How does a small helical protein grip a surface where greasy side chains lie among polar groups and exposed backbone? It has to cover the former without leaving the latter short of hydrogen-bond partners. That is the problem posed by the copper chaperone PCu(A)C from Acetobacter. Every structure and outcome here is computed by a prediction model, and real binding may differ.

The target: MKLHAHLGILPALFAGLLVHTPAHAEDRDPGKSIPGQENAQKDIEITNVSMQLVRPAGHVYALYFTLTNKGENAHLVTNVSSASCRTLVGHHSDQESTSGTLSLFTHLSLPANTTLVFPHGGYHLLCLDPDPALKAGQNVTFTFSFLGGSSKDVTVAVDPGKATE

The starting minibinder: MSFSKEERKKVAKEIVEEVLKRNPELKDIVEKYINKPEADIFLYNLSFQYKKGEKSFDEVAKKFREFLEYLKEVDENVLKDEEQ

The two are predicted to dock like this:
């Protein structure tokens, strides 16, 4: 009835009309607008690293650690990977997984002179679908990647103590 | 000794309130992230550093402000495509 205007809108061709280029389009390189990003591997320390089997039936390991940015510039963790884990995701010991928690280590901010602890009972990484041969005592290398393109490796032996289930 | 979950949450709340009081322009980024793991991890660590005497309250509030400012920069310049 009054709303027969349906026919008038379709051929819309949004070609460029919607150029809400909001910004002042000067920031083309995100790492460039934040000083010292190429130095993340020198500024970031990864310490107190432990790795444990936490779900034996599913062969799921957890990685616990401390991140310290001892530098004068902020940094961003953009990824964590390991050849021994098909999938690495964020997790919290007593919370159900959300997309925000699973993706936590794709965008973790580390301001200058900051220490973040990832302890048992809190936020940590889960290693899913690990190498089937992985067992206690074996070394696993994890690579933390940062905004600006640098990365840092840490190697940890799988803790022989172990979780029930 | 113990720094109970309730005490930690109280300190975290006070940190957030102080930062917003002094920096109202950070309200939008706080609202976006306050319930996300990034903020939770950071506030947990700052509250603990305050309780241990490693940092004063002013120092932890300053660190949280710096975190929010960096997060705003990252959110605007690195994470523009906020796909669900």
């Amino acid at each position: 009835m009054k709303l027969h205007a349906h026919l008038g809108i379709l051929p819309a061709l949004f070609a460029g009309l919607l150029v809400h280029t909001p910004a002042h389009a000067e920031d083309r390189d995100p790492g460039k607008s934040i000083p010292g990003q190429e130095n993340a591997q020198k500024d970031i320390e990864i310490t107190n690293v432990s790795m444990q089997l936490v779900r034996p039936a599913g062969h799921v390991y957890a990685l616990y650690f401390t991140l310290t940015n001892k530098g004068e510039n902020a940094h961003l963790v953009t990824n964590v990977s390991s050849a021994s884990c098909r999938t690495l995701v964020g997790h919290h010991s007593d919370q159900e997984s959300t997309s925000g928690t699973l993706s936590l280590f794709t965008h973790l901010s580390l301001p200058a002179n900051t220490t973040l602890v990832f302890p048992h009972g809190g936020y940590h990484l889960l290693c899913l679908d690990p190498d089937p041969a992985l067992k206690a005592g074996q070394n696993v290398t994890f690579t933390f990647s940062f905004l600006g393109g640098s990365s840092k490796d840490v190697t940890v032996a799988v803790d022989p103590g172990k979780a029930t289930e | 000794m113990s720094f109970s979950k309730e005490e930690r949450k109280k300190v975290a709340k006070e940190i957030v309130e102080e930062v917003l009081k002094r920096n109202p322009e950070l309200k939008d980024i706080v609202e976006k992230y306050i319930n996300k793991p990034e903020a939770d991890i950071f506030l947990y660590n700052l509250s603990f550093q305050y309780k241990k005497g490693e940092k004063s309250f002013d120092e932890v509030a300053k660190k949280f402000r710096e975190f929010l400012e960096y997060l705003k920069e990252v959110d605007e310049n690195v994470l523009k495509d906020e796909e669900q």

Binder helix 3 lays P37, I41 and F42 across a largely hydrophobic patch that includes target L104, P111, L116, F118 and Y123. From helix 4, binder Y70 rests on target I34 and A74 to L76. Each variant carries substitutions in the parent, the best binder so far.

In the model, do K63E and V74Q, both in helix 4, tighten or loosen the complex? They loosen it. In the parent, K63 hydrogen-bonds to the backbone of target A112 and N113, and V74 rests on target L76. Glutamate cannot donate those bonds, but the variant has no reliable pose, so any explanation is tentative.

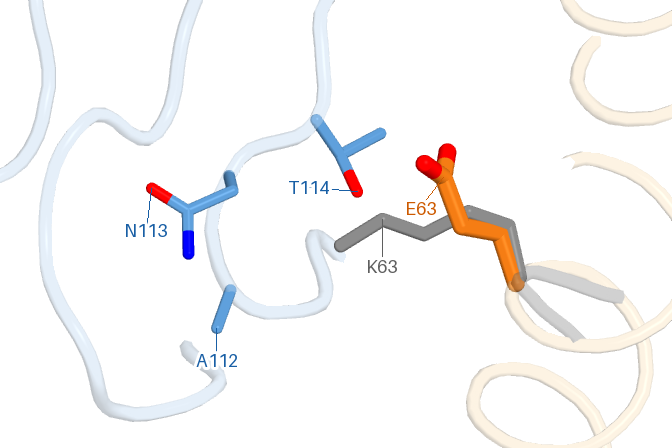
K63E, overlaid on the parent's pose near target A112, N113 and T114, with the old side chain gray, the new one orange and target residues blue. The close-ups each come from a single predicted structure, whose polar contacts are dashed; the text follows the consensus of the predictions, so the two can differ.

Does E38S, in helix 3, improve predicted binding? Yes, greatly. The glutamate lay against target L104 and H107, hydrogen-bonding to the histidine, whereas serine only grazes them. The binder shifts, giving up several backbone hydrogen bonds but bringing its Y33 onto target H107, Y70 onto Q37 and L71 onto S109. A smaller side chain probably allows a better seat. This variant becomes the parent.

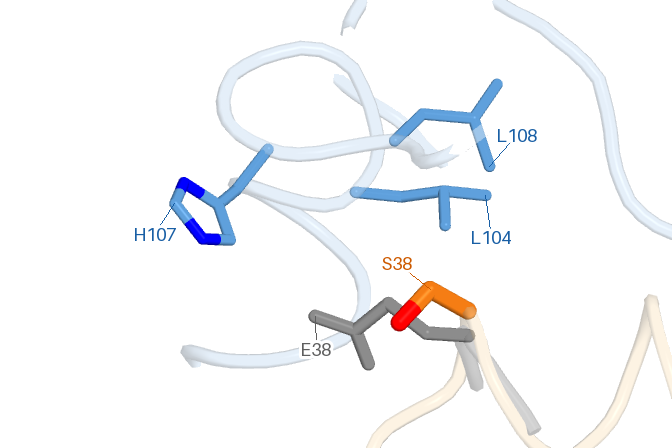
E38S beside target L104, H107 and L108.

Would the model prefer D75Y with N77W over the parent? No, the parent is expected to bind far better. Y75 loses the aspartate's faint touch on target H107. W77 lies on target D29, P30 and L147 but lacks the asparagine's hydrogen bond to target S33. Binder Y33 and L71 also lose their packing, so the added bulk may unseat the interface.

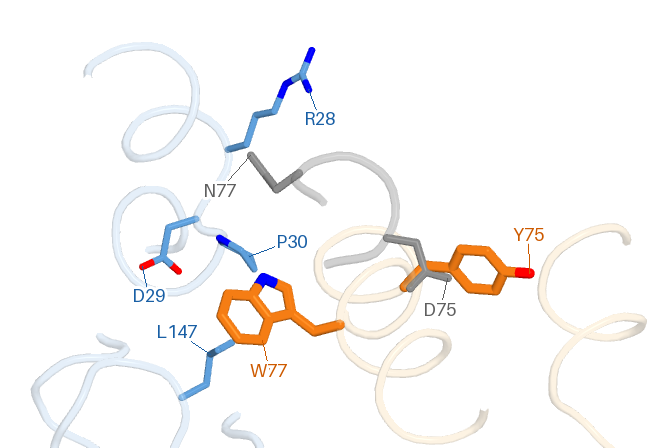
N77W and D75Y, with the parent overlaid on the new pose, near target R28, D29, P30 and L147.

Do Y33N, P37E and F42I tighten or loosen the modelled complex? Neither, so the parent stays. N33 leaves target H107, E37 trades target G100 for L104, and I42 keeps target P111 but not T114. New backbone hydrogen bonds from binder N45 and Q49 may offset the losses.

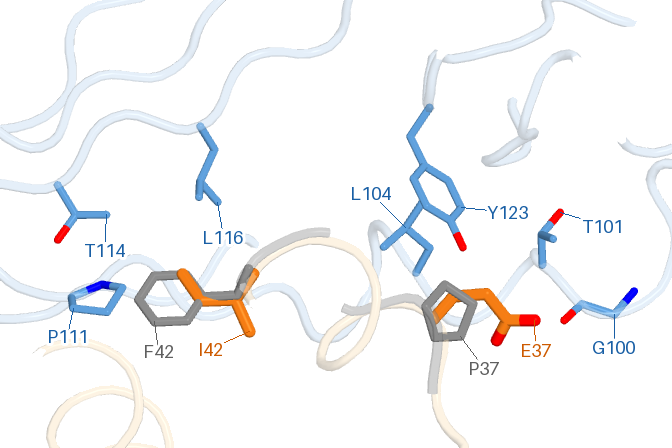
P37E and F42I among target T101, L104, P111, T114 and Y123.

Do D40E and D81Y improve computed binding? No, they make it far worse. E40 keeps the hydrogen bond to target Y123 and adds packing. On helix 4, Y81 meets target P30 where aspartate met R28, and binder N77 loses its bond to target S33. These modest changes hardly explain so large a drop.

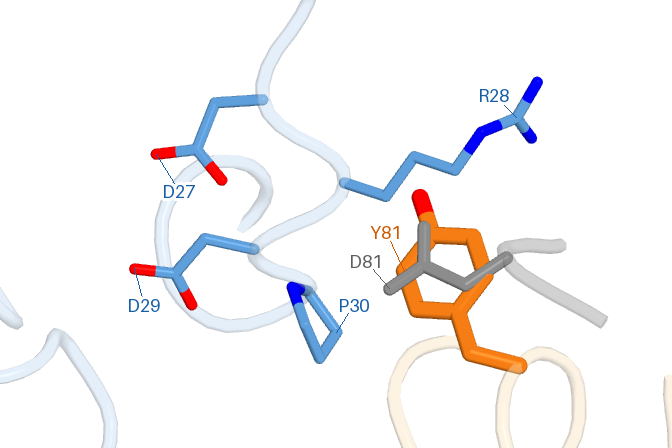
D81Y beside target D27 to P30.

Would I41L, E73K and V74E be favored over the parent? No, the parent is predicted to bind better. L41 still covers target F118 and Y123, but K73 leaves target I34, and E74 swaps nonpolar contact with target L147 for a hydrogen bond to H107. The pose shifts and binder Y33 comes off that histidine, perhaps displaced by the new partner.

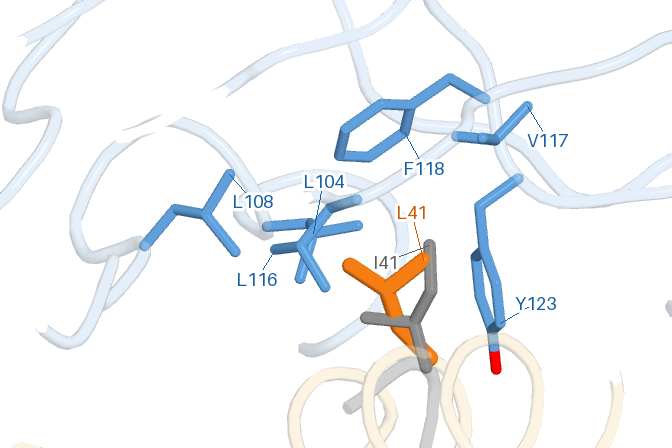
I41L among target L104, L116, F118 and Y123.

Do F67M, N77R and Q84L tighten or loosen the computed complex? They loosen it. Methionine keeps target P111 but loses the phenylalanine's contact with S109. R77 merely brushes the target loop where asparagine packed and hydrogen-bonded, and position 84 stays clear of the target. Either loss could be responsible.

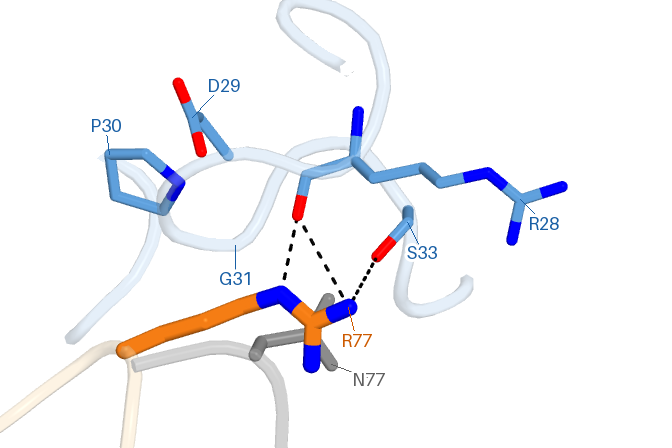
N77R, with the parent overlaid on the new pose, near target D29, P30, G31 and S33.

Are S38I and E73G expected to improve binding? No, they make it far worse. Isoleucine only skims target L108 and S109, while glycine gives up target I34 and may weaken helix 4. The binder shifts, and its Y33, P37 and F67 each lose a contact. This fits a need for little bulk at 38, though the substitutions are not separated.

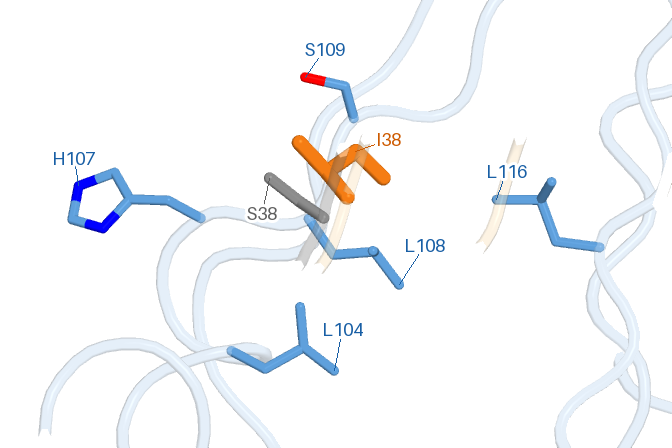
S38I near target L104, H107, L108 and S109.

Would the model choose Y33S with D81Y over the parent? No, it favors the parent by a wide margin. Serine, in helix 2, loses both the packing and the hydrogen bond to target H107. Y81 spreads beyond target R28 to cover D27 through P30, yet both variants carrying it have fared badly despite that tyrosine finding contacts.

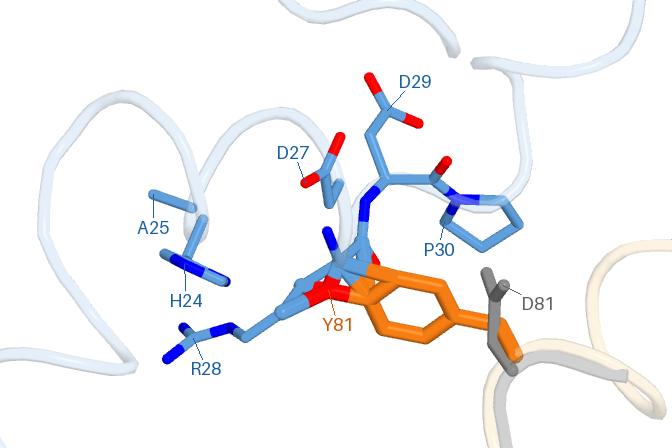
D81Y alongside target D27, R28, D29 and P30.

In the model, do F42H and K63R tighten or loosen the complex? They loosen it considerably. H42 stays on target P111 and hydrogen-bonds to the S109 backbone, but R63 loses the lysine's bond to target A112, and binder Y33 stops packing on target H107. A polar ring may suit this greasy patch poorly.

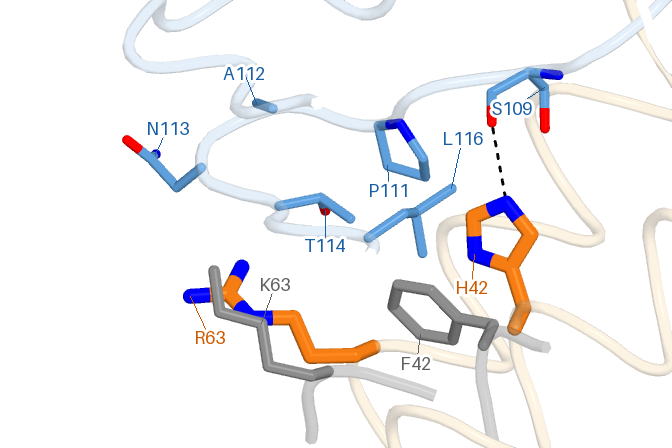
F42H and K63R near target S109, P111, A112, N113 and L116.

Do F3V and F42L improve predicted binding? Yes, and they are carried forward. Position 3, in a binder loop, has no stable contact with the target either way. Leucine keeps target P111 and lets go of T114. A smaller hydrophobic side chain may fit better here, though an indirect effect of F3V is possible.

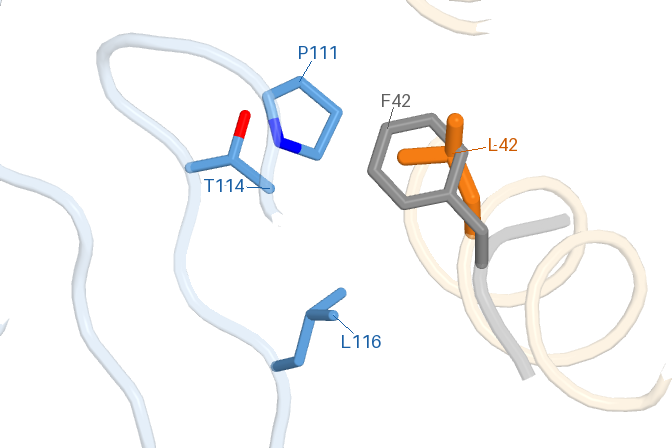
F42L beside target P111, T114 and L116.

Would P37I with N77Y be preferred to this new parent? No, the parent is expected to bind better. Isoleucine retains target L104 and Y123 but loses the proline's contact with the helical G100 and T101. Y77 touches target G31, abandoning hydrogen bonds to P30 and S33. Binder Y33 also leaves target H107, so several losses could contribute.

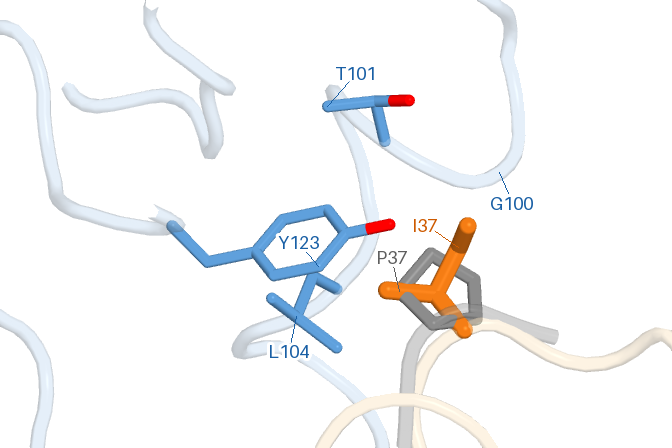
P37I among target G100, T101, L104 and Y123.

Do V74S, D81T and E82S tighten or loosen the modelled complex? They loosen it sharply. S74 loses the valine's hold on target L147, T81 leaves target R28 and P30, and position 82 remains out of contact. Helix 4 probably gives up too much packing, and these residues also favor helices rather weakly.

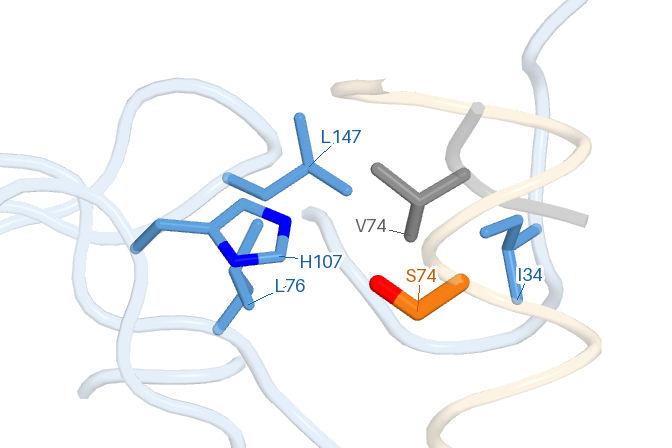
V74S near target I34, L76, H107 and L147.

Do P37S, E73F and N77F improve computed binding? No, it becomes much worse. S37 hydrogen-bonds to target T101 but loses G100. F73 stays on target I34, and F77 stays on target P30 without the asparagine's hydrogen bonds. The pose shifts, pulling binder Y33 off target H107 and F67 off P111, which may be the main cost.

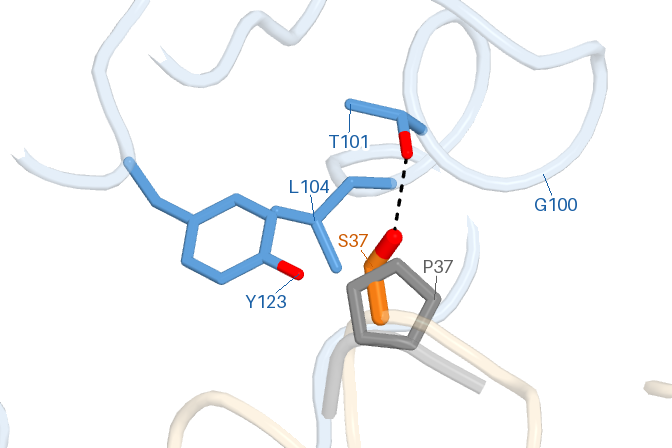
P37S beside target G100, T101, L104 and Y123.

Would the model prefer P37I with E73L? No, neither it nor the parent is predicted to bind better, and the parent stays. I37 moves onto target L102 while keeping Y123, and L73 covers target I34 as glutamate did. New salt bridges from binder K5 and K9 to target E96 may balance losses elsewhere. So isoleucine at 37 can be tolerated.

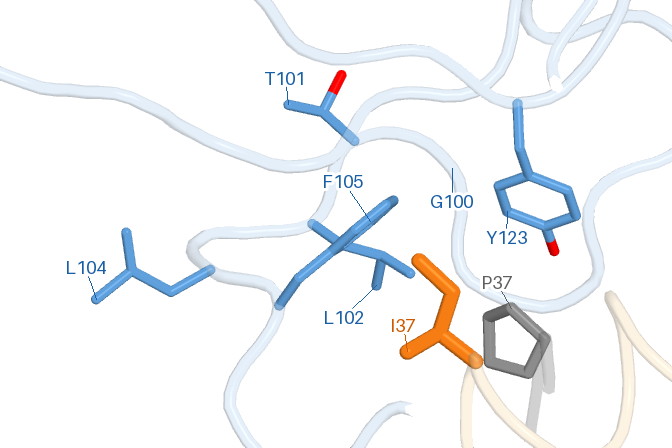
P37I near target T101, L102, L104 and Y123.

Does D40N tighten or loosen the computed complex? Neither, and the parent is kept. Aspartate hydrogen-bonds to target Y123, while asparagine hardly reaches it. With only one substitution involved, we can infer that this bond contributes little.

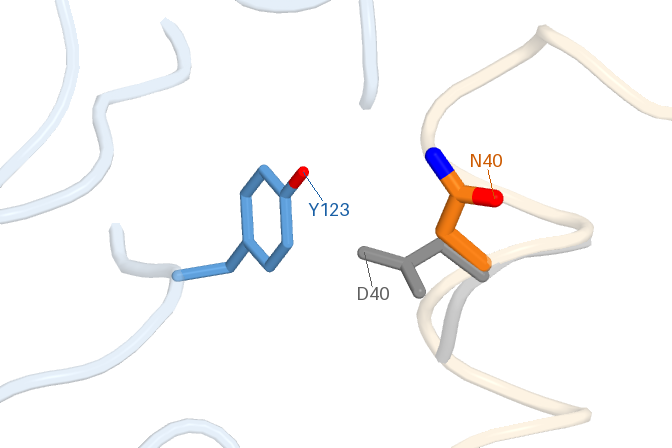
D40N beside target Y123.

Do N77Y, V78M and D81Q improve predicted binding? Yes, and they are adopted. Y77 exchanges hydrogen bonds to target P30 and S33 for packing on K32 and L147. M78 leaves target P30 and grazes L147, and Q81 loses contact. Binder Y33 still packs on target H107, though without its hydrogen bond. N77Y sat differently in an earlier, weaker variant, so its value seems to depend on the accompanying substitutions.

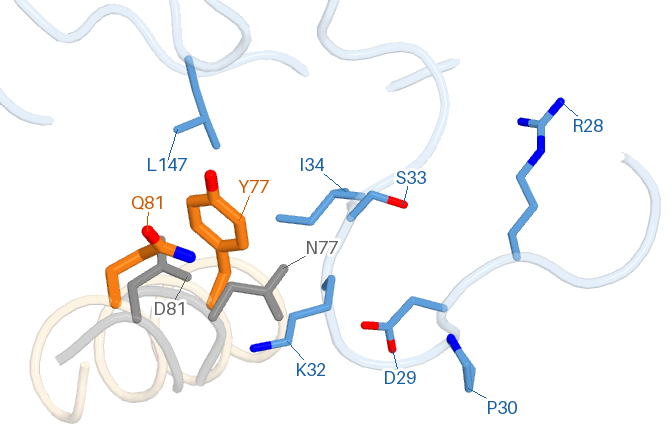
N77Y and D81Q near target R28, P30, K32, S33 and L147.

That variant is the best overall, with a confidently modelled interface and far better predicted binding than the start. It carries F3V, E38S, F42L, N77Y, V78M and D81Q.

Its sequence: MSVSKEERKKVAKEIVEEVLKRNPELKDIVEKYINKPSADILLYNLSFQYKKGEKSFDEVAKKFREFLEYLKEVDEYMLKQEEQ

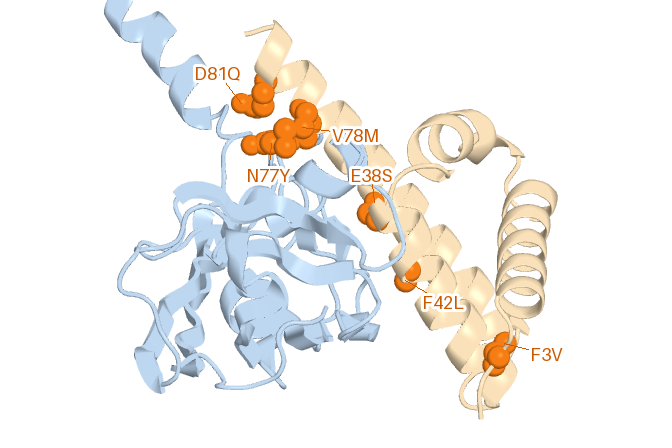
The final complex, target pale blue and binder pale orange, with side chains that differ from the start as orange spheres.

What, then, does this target want? The predictions favor a hydrophobic face on binder helix 3: P37 against target G100, T101, L104 and Y123, I41 against L104, L116, F118 and Y123, and L42 against P111. The clearest preference is for a small serine at binder position 38, which appears to let Y33 settle on target H107. On helix 4, they favor keeping K63 as a donor to the target A112 backbone, F67 over S109 and P111, and Y70 both packing and hydrogen-bonding around Q37 and L76. Binder Y77 suits target K32 and L147 in the company of M78 and Q81.

The predictions argue against bulk at binder position 38, tyrosine at 81, histidine at 42 and polar replacements for V74, although these warnings rest mostly on combined substitutions. Nor do they reward hydrogen bonds for their own sake: the largest gain came with several of them lost.